# Side-chain replacements in a nanobody directed at a Streptomyces RlpA-like protein

The target was an RlpA-like double-psi beta-barrel domain-containing protein from an unclassified Streptomyces.

Target sequence: MHHGKATFYTDAGTGACGKPLDAATQRIVAVAQKWWTTANPNRDPLCHTKVRVTYRGRSITVPVRDKCWGCAPNAIDLGAPAFAKLGNPAQGVLKGVKWKFVR

Starting nanobody, numbered sequentially along the chain: QVQLVESGGGLVQAGGSLRLSCAASGAISSIKIMTWFRQAPGKEREFVAAVAIGTGVTTYLPSVKGRFTISRDNAKNTVYLQMSSLKPEDTAVYYCGGTLSRHYIDESSMRYWGQGTQVTVSS

Co-folded model of the target and the binder:
């Protein structure tokens, strides 16, 4: 179980897992670079992994689809629809989220 | 708009040190990551180092890790590249880059570029 902050993003393009993504419309997550084990992330085991995120009694599970070079180790960056399930987008940042890798 | 201006390049003997500076001005609050790239004659521009403005996370080209240090002076809106133990293969034009993305540090993700500063390492 990890404790950190959650932010959101809305980028579209080819993600770290080599597939098209649109963070403005998809429930996905980017995790910090420390968790990735391969130089070419397209084949990284994380691309078949999900993250369960809990904030203030609300929980969602979303697939890892992207790598965040600029994130602190325990921070996560959620696709906008995923963030909106946990908190008000106007906050921009959810402090005190709990999360873990699952499956 | 953001303007990036590099300085600090020059001629140095192998084994020597230089510190490059990248001063940012304009709408700089939108910049999430600052980078250094370099380009030797006849070669493609290659990533050297990055620093995330909000978190301070850094990443380096493996061949320069341990020899180069990227840092930021928040008060001056300036990013530095301290280069030590310089080798002739470090000879290149060094470019400062800036991106609005938290996620991507590749060349095509840079929104802003400086004009470059020449570093020449003689044997």
């Amino acid at each position: 179980m990890h404790h950190g902050k959650a932010t959101f993003y809305t980028d579209a393009g080819t993600g770290a897992c080599g597939k098209p993504l649109d963070a403005a419309t998809q429930r996905i997550v980017a995790v910090a670079q420390k968790w990735w084990t391969t130089a070419n992330p397209n084949r990284d085991p994380l691309c078949h992994t999900k993250v369960r995120v809990t904030y203030r009694g609300r929980s969602i599970t979303v697939p890892v689809r992207d790598k965040c070079w600029g994130c602190a180790p325990n921070a996560i960056d959620l696709g906008a629809p995923a963030f909106a399930k946990l908190g008000n987008p106007a906050q921009g940042v959810l402090k005190g989220v709990k999360w873990k890798f699952v499956r | 708009q953001v303007q990036l201006v590099e300085s600090g390049g020059g001629l140095v003997q192998a084994g020597g040190s230089l510190r490059l500076s990248c001063a940012a001005s304009g709408a700089i609050s939108s910049i999430k990551i600052m980078t250094w790239f370099r380009q030797a004659p006849g070669k493609e521009r290659e990533f050297v180092a990055a620093v995330a403005i909000g978190t301070g996370v850094t990443t380096y080209l493996p061949s320069v890790k341990g020899r180069f240090t990227i840092s930021r002076d928040n008060a001056k809106n300036t990013v530095y590249l301290q280069m030590s133990s310089l080798k002739p293969e470090d000879t290149a034009v060094y470019y400062c880059g800036g991106t609005l993305s938290r996620h991507y540090i590749d060349e095509s993700s840079m929104r802003y570029w400086g004009q470059g500063t020449q570093v020449t390492v003689s044997s």

All structures and outcomes described here were predicted by computation, and none was measured experimentally.

## Step 1. H103->I + I105->K

Binding to the target under H103->I + I105->K was predicted to be impaired. In CDR3 of the starting binder, H103 packed against target Y9, C68 and D77 and hydrogen-bonded to D66, D77 and the W69 backbone, while I105 rested on target W69. The variant could not be placed reliably. Isoleucine lacks histidine's polar ring and lysine adds charge to a hydrophobic contact, so either could have been responsible.

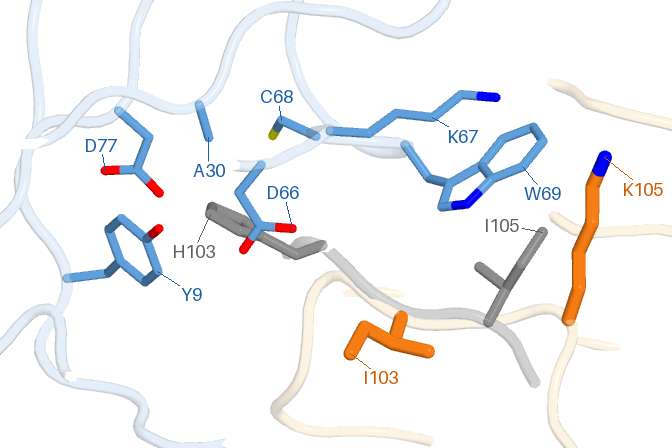
H103->I + I105->K laid onto the earlier pose near target Y9, D66, W69 and D77, with old side chains gray, new ones orange and target residues blue. Only one of the repeated predictions is pictured each time, with dashes for its possible hydrogen bonds; the discussion ignores those that don't recur across predictions.

## Step 2. S29->F + V57->I

After S29->F + V57->I, the predicted affinity was much higher, and the variant became the current lead. Position 29, in CDR1, had no persistent target contact in either form. In CDR2, V57 had only grazed target Q33 and the W69 to A72 loop, whereas I57 packed on W69. Binder I33, A50 and A52 also settled against this tryptophan, although T59 lost its hydrogen bond to target Q33. A fuller hydrophobic enclosure of W69 plausibly explained the gain, but neither replacement was tried alone.

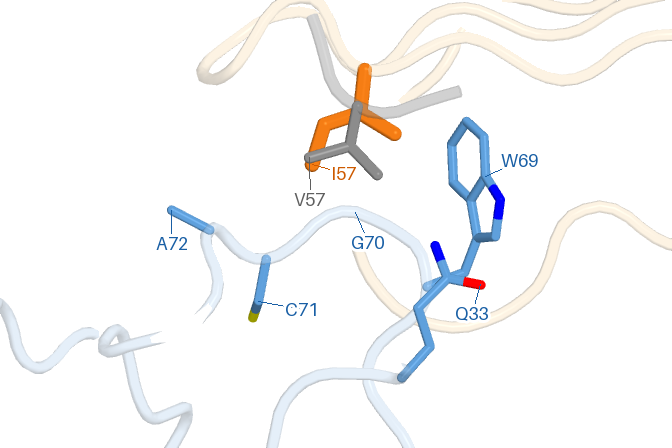
V57->I beside target Q33, W69 and G70.

## Step 3. I33->F + I57->K

I33->F + I57->K likely disfavored complex formation, by a large margin. Both isoleucines, in CDR1 and CDR2 respectively, had packed on target W69, and the variant had no dependable pose. The phenyl ring may have crowded the tryptophan, or the lysine's charge may have been ill suited to its nonpolar surroundings.

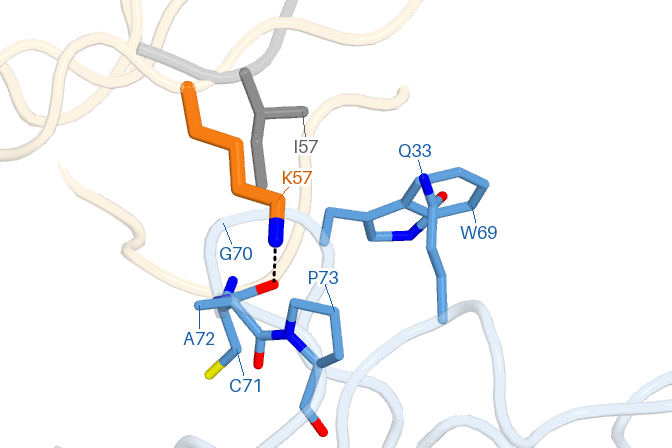
I57->K with target Q33, W69 and G70.

## Step 4. Y104->G

In the model, the Y104->G variant looked like a much worse binder than the current lead. Y104, in CDR3, had hydrogen-bonded to target D66, while glycine made only glancing contact with W69. Binder R102 gained contacts with target W69 and G70, but I33, A50 and A52 all lost their packing on W69. Damage so far from the replacement suggested that a flexible glycine unsettled CDR3 and shifted the binder's seating.

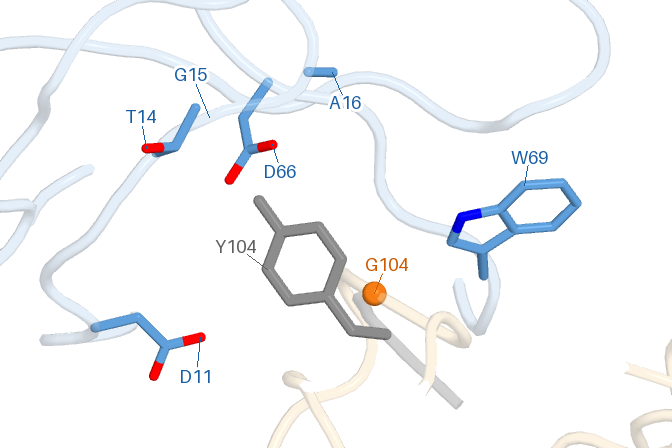
Y104->G near target D11, D66 and W69.

## Step 5. I33->L + Y104->L

Applied to the current lead, I33->L + Y104->L was predicted to disfavor binding strongly. Binder I33 had lain against target W69 and Y104 had bonded to D66, but the variant's position on the target was uncertain. Leucine cannot form tyrosine's side-chain hydrogen bond, and its branching may fit the tryptophan less well than isoleucine's. The two effects were not separated.

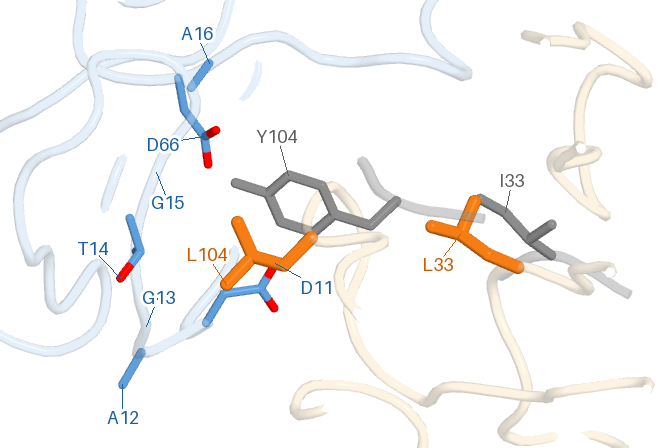
Y104->L + I33->L with target D11, G13 and D66.

## Step 6. H103->N + Y104->L

Binding under H103->N + Y104->L was computed to be impaired. N103 kept the histidine's packing on target Y9 and C68 and a hydrogen bond to D77, but lost the bonds to D66 and the W69 backbone. L104 likewise gave up D66 and packed on target D11 and G13, and binder residues 102 to 104 formed backbone hydrogen bonds to D11. Binder T55 and R102 lost their bonds to the target G70 backbone. CDR3 thus appeared to drift toward D11, where its new contacts did not repay those lost.

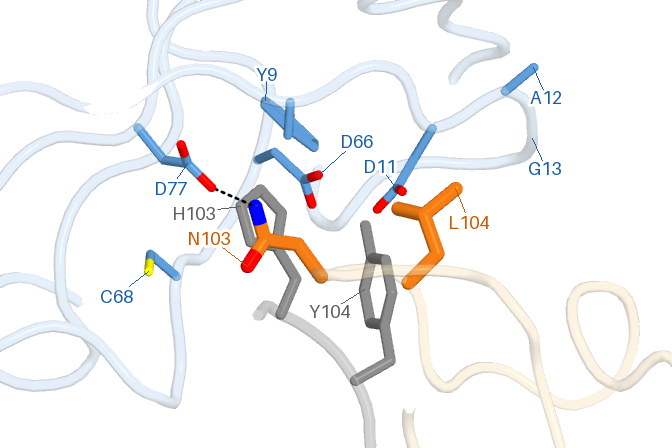
H103->N + Y104->L among target Y9, D11, D66 and D77.

## Step 7. H103->S + D106->E

After H103->S + D106->E, the expected affinity was much lower, and no convincing complex emerged. Binder D106, in CDR3, had made no lasting target contact, whereas H103 had linked target D66 and D77. Serine is probably too short to reach both aspartates, which made it the likelier cause, although this step did not isolate it.

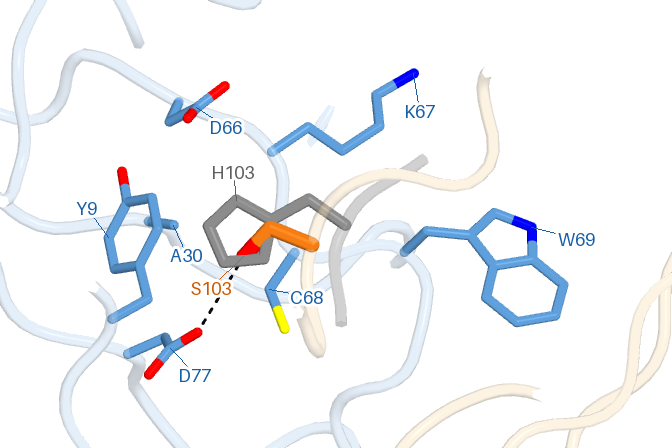
H103->S with target Y9, D66, C68 and D77.

## Step 8. T99->S + Y104->T

T99->S + Y104->T likely favored complex formation, and the variant became the current lead. Position 99, in CDR3, had no regular target contact before or after. T104 gave up the tyrosine's hydrogen bond to target D66 and only brushed W69, while binder R102 gained packing on target D77. That hydrogen bond was therefore dispensable here, and its loss was unlikely to be the whole explanation for step 4. A beta-branched threonine may restrain the loop as glycine could not, but the credit could not be divided between the replacements.

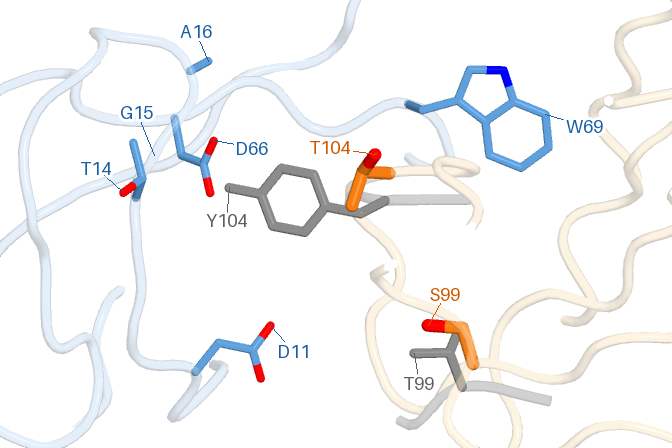
Y104->T + T99->S near target D11, D66 and W69.

## Step 9. R102->Y + I105->E

The R102->Y + I105->E variant looked, by prediction, like a far worse binder than the current lead and could not be positioned with confidence. R102, in CDR3, had formed a salt bridge with target D77, hydrogen-bonded to T7 and the backbones of F8 and G70, and packed on C68 and D77. Tyrosine cannot supply that positive charge, and glutamate replaced the hydrophobic partner that binder I105 had offered target W69. Either change could have been costly.

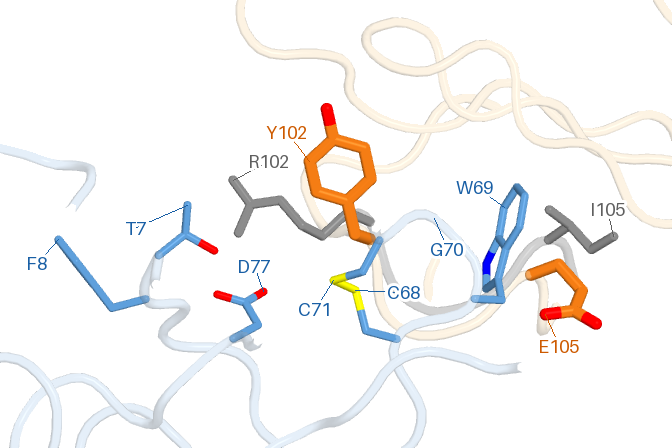
R102->Y + I105->E with target T7, F8, W69 and D77.

## Step 10. A52->S + H103->N

Applied to the current lead, A52->S + H103->N strongly disfavored predicted binding. A52, in CDR2, had packed on target W69 and G70, where a hydroxyl might find no partner. Asparagine had already failed to reproduce the histidine's bond to target D66 in step 6. This time no reliable pose remained, but the accompanying replacement and the current lead both differed, so the serine could not be singled out.

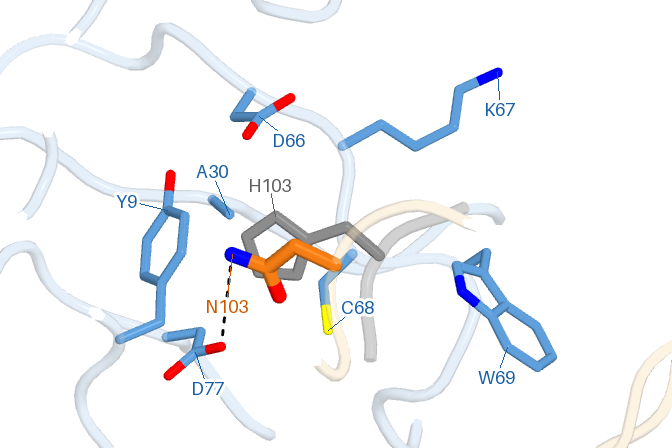
H103->N beside target Y9, D66 and D77.

## Step 11. A50->Y + R102->T

Binding under A50->Y + R102->T was predicted to be severely impaired, with no well-defined complex. The methyl group of A50, in CDR2, had packed on target W69, probably leaving little room for a tyrosine ring. Threonine, short and neutral, could not replace the salt bridge from binder R102 to target D77. Crowding and loss of charge were both credible causes.

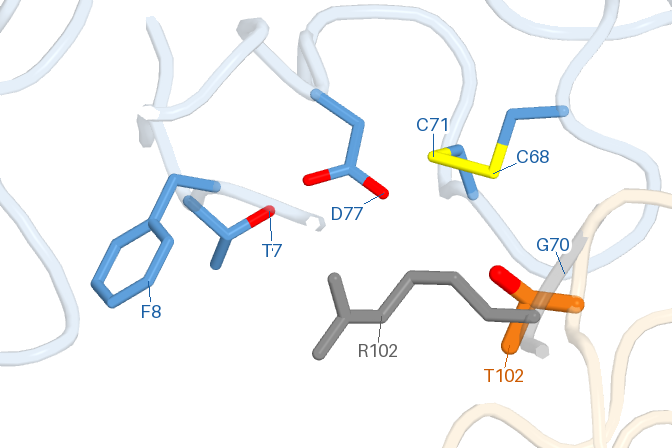
R102->T with target T7, F8 and D77.

## Step 12. H103->S

After H103->S alone, the computed affinity was much lower and the pose was indeterminate. Losing the histidine was thus sufficient for an outcome like that of step 7. Its ring had both packed against target Y9, D66 and C68 and hydrogen-bonded to D66 and D77. A small hydroxyl side chain apparently could not provide this combination of shape and polarity.

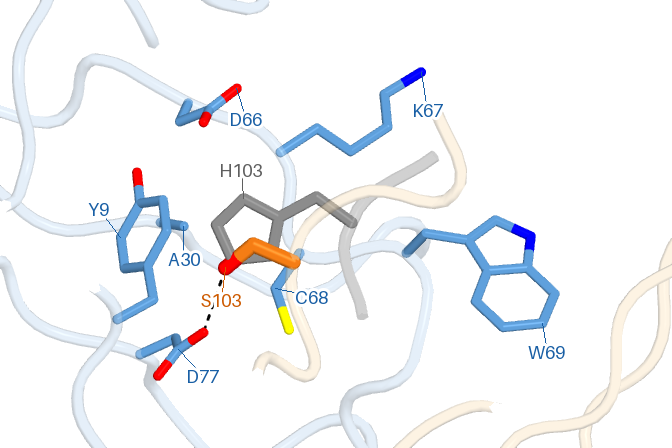
H103->S among target Y9, D66, C68 and D77.

## Step 13. G54->E

G54->E likely favored complex formation and was carried forward into the current lead. Neither glycine nor glutamate at this CDR2 position touched the target consistently. Elsewhere, binder R102 lost its hydrogen bond to target T7 and its packing on C68, and H103 ceased to pack on D77. The contacts did not explain the improvement; an effect on loop conformation or overall charge remained conjecture.

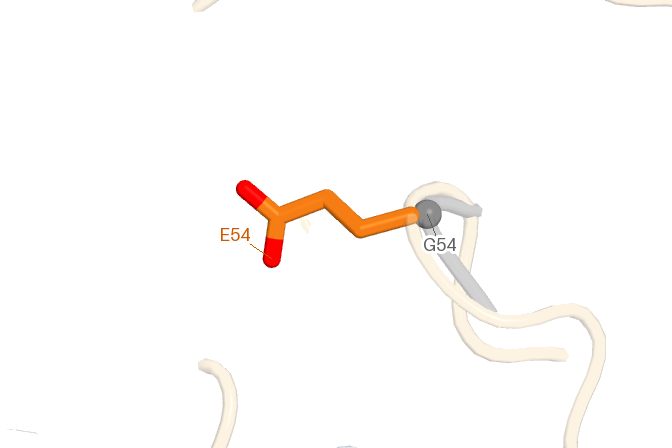
G54->E, with no target residue close enough to be drawn.

## Step 14. A50->Y + H103->M

The modelled A50->Y + H103->M variant looked like a much worse binder than the current lead and lacked a trustworthy pose. Methionine approaches histidine in size but cannot donate side-chain hydrogen bonds to target D66 and D77. Tyrosine again put a large ring where binder A50 had met target W69. As in step 11, it accompanied the loss of a central CDR3 residue, so its own cost remained unknown.

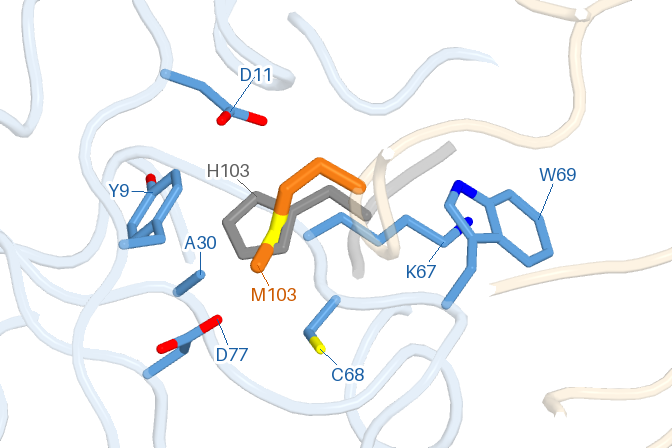
H103->M near target Y9, C68, W69 and D77.

## Step 15. A52->T + I57->M

Applied to the current lead, A52->T + I57->M was expected to disfavor binding markedly. Binder A52 had fitted against target W69 and G70, and I57 against W69. Threonine added bulk and a hydroxyl, while methionine exchanged a branched side chain for a longer, flexible one. The absence of a credible pose suggested that this part of CDR2 depended on shape as well as hydrophobicity.

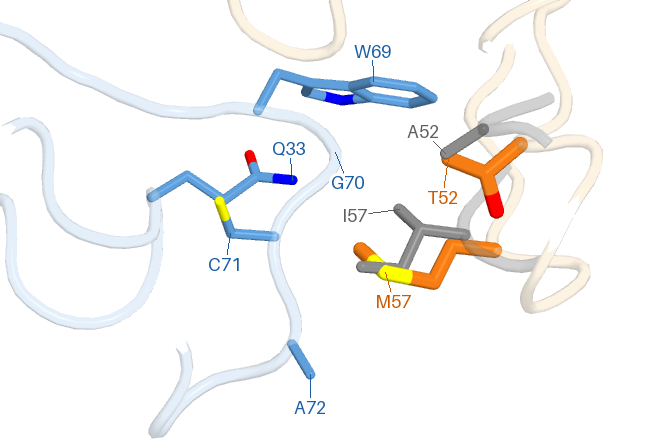
I57->M + A52->T beside target W69, G70 and C71.

## Step 16. T55->R + R102->D

Binding under T55->R + R102->D was predicted to be greatly impaired, and the binding mode was unresolved. T55, in CDR2, had hydrogen-bonded to the target G70 backbone and packed on C71 and A72, a close fit that a long arginine was unlikely to reproduce. Aspartate at binder position 102 reversed the charge facing target D77, presumably turning attraction into repulsion.

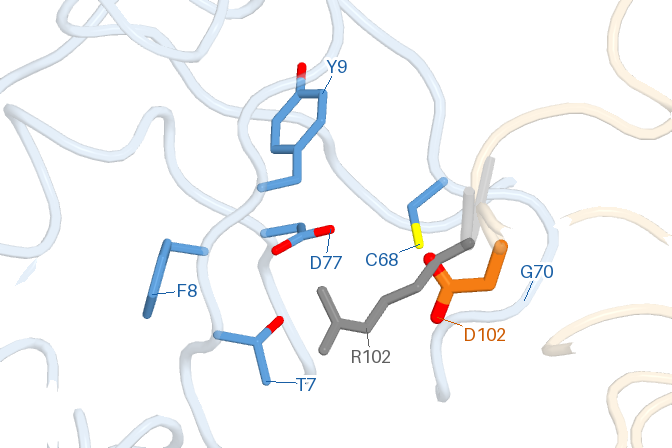
R102->D with target T7, F8 and D77.

## Step 17. V51->I + I105->V

After V51->I + I105->V, the predicted affinity was about the same, and the current lead was retained. Position 51, in CDR2, only skimmed target W69 with either side chain, and V105 packed on W69 as isoleucine had. Binder T59 lost a hydrogen bond to W69 without evident net cost. Both replacements preserved beta-branched hydrophobic character, which probably accounted for their being tolerated together.

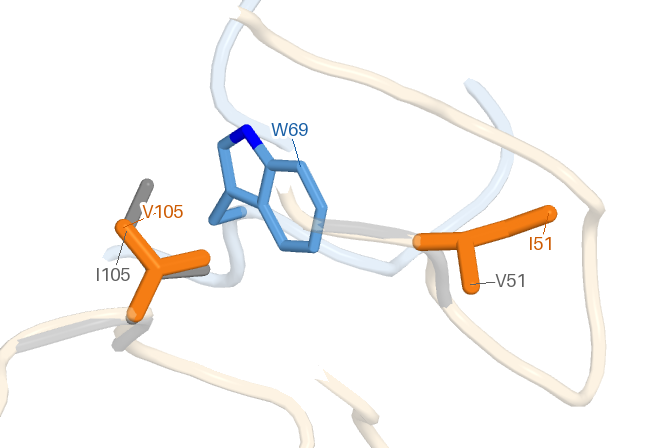
I105->V + V51->I around target W69.

## Step 18. A50->T

A50->T likely disfavored complex formation. Threonine still packed on target W69, as alanine had, but binder T59 lost its hydrogen bond to that residue. The same bond had disappeared without net penalty in step 17, so its loss was an incomplete explanation. More plausibly, the larger and partly polar side chain fitted the tryptophan less well than a methyl group.

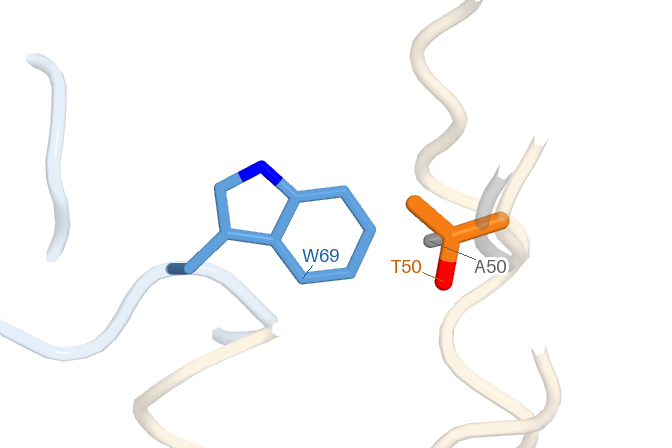
A50->T beside target W69.

## Step 19. A50->E + I105->F

The A50->E + I105->F variant looked like a far worse binder than the current lead in the prediction, and no secure placement was found. Binder A50 and I105 had both packed on target W69. Glutamate brought bulk and charge to a position where even threonine was unfavorable, and phenylalanine may have overfilled a space that accepted isoleucine or valine.

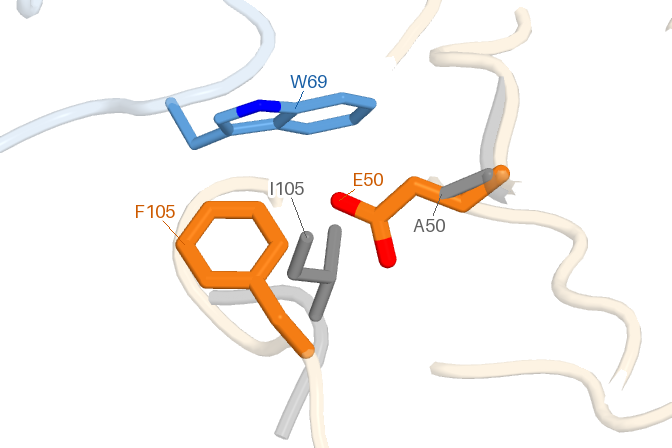
I105->F + A50->E laid onto the earlier pose around target W69.

## The resulting design and the target's preferences

The best design was the current lead from step 13, carrying S29->F + G54->E + V57->I + T99->S + Y104->T. It was predicted to bind far better than the starting nanobody, with a confidently modelled interface.

Final sequence: QVQLVESGGGLVQAGGSLRLSCAASGAIFSIKIMTWFRQAPGKEREFVAAVAIETGITTYLPSVKGRFTISRDNAKNTVYLQMSSLKPEDTAVYYCGGSLSRHTIDESSMRYWGQGTQVTVSS

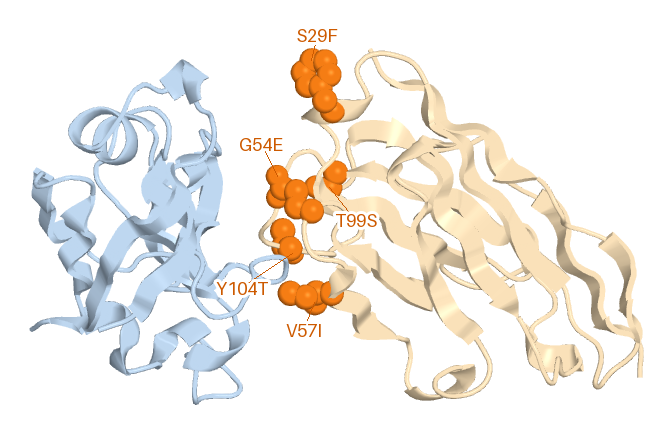
The whole final complex, with the target pale blue, the binder pale orange and side chains that differ from the start as orange spheres.

The predictions favored a close, largely aliphatic enclosure of target W69: alanine at binder positions 50 and 52, isoleucine at 33 and 57, and isoleucine or valine at 105. Binder T59 added packing and an apparently dispensable hydrogen bond, while T55 held the adjoining target loop from G70 to A72. Variants that put charged or aromatic residues into this enclosure all fared worse, although each also carried another replacement.

The predictions also favored keeping the polar anchor in CDR3. There, R102 paired with target D77 and the F8 and G70 backbones, and H103 bridged D66 and D77 while packing on Y9 and C68. Binder S101 contributed a hydrogen bond to target D11. Every variant lacking the arginine or the histidine was predicted to bind worse, though only the histidine was replaced in isolation.

The modelled gains came from subtle refitting around W69 and from positions with little direct contact in the final complex, including threonine at 104 and glutamate at 54. On this evidence, the changes to avoid were glycine at 104, added bulk or polarity at 50 and 52, and loss of the arginine and histidine that faced the target's aspartates.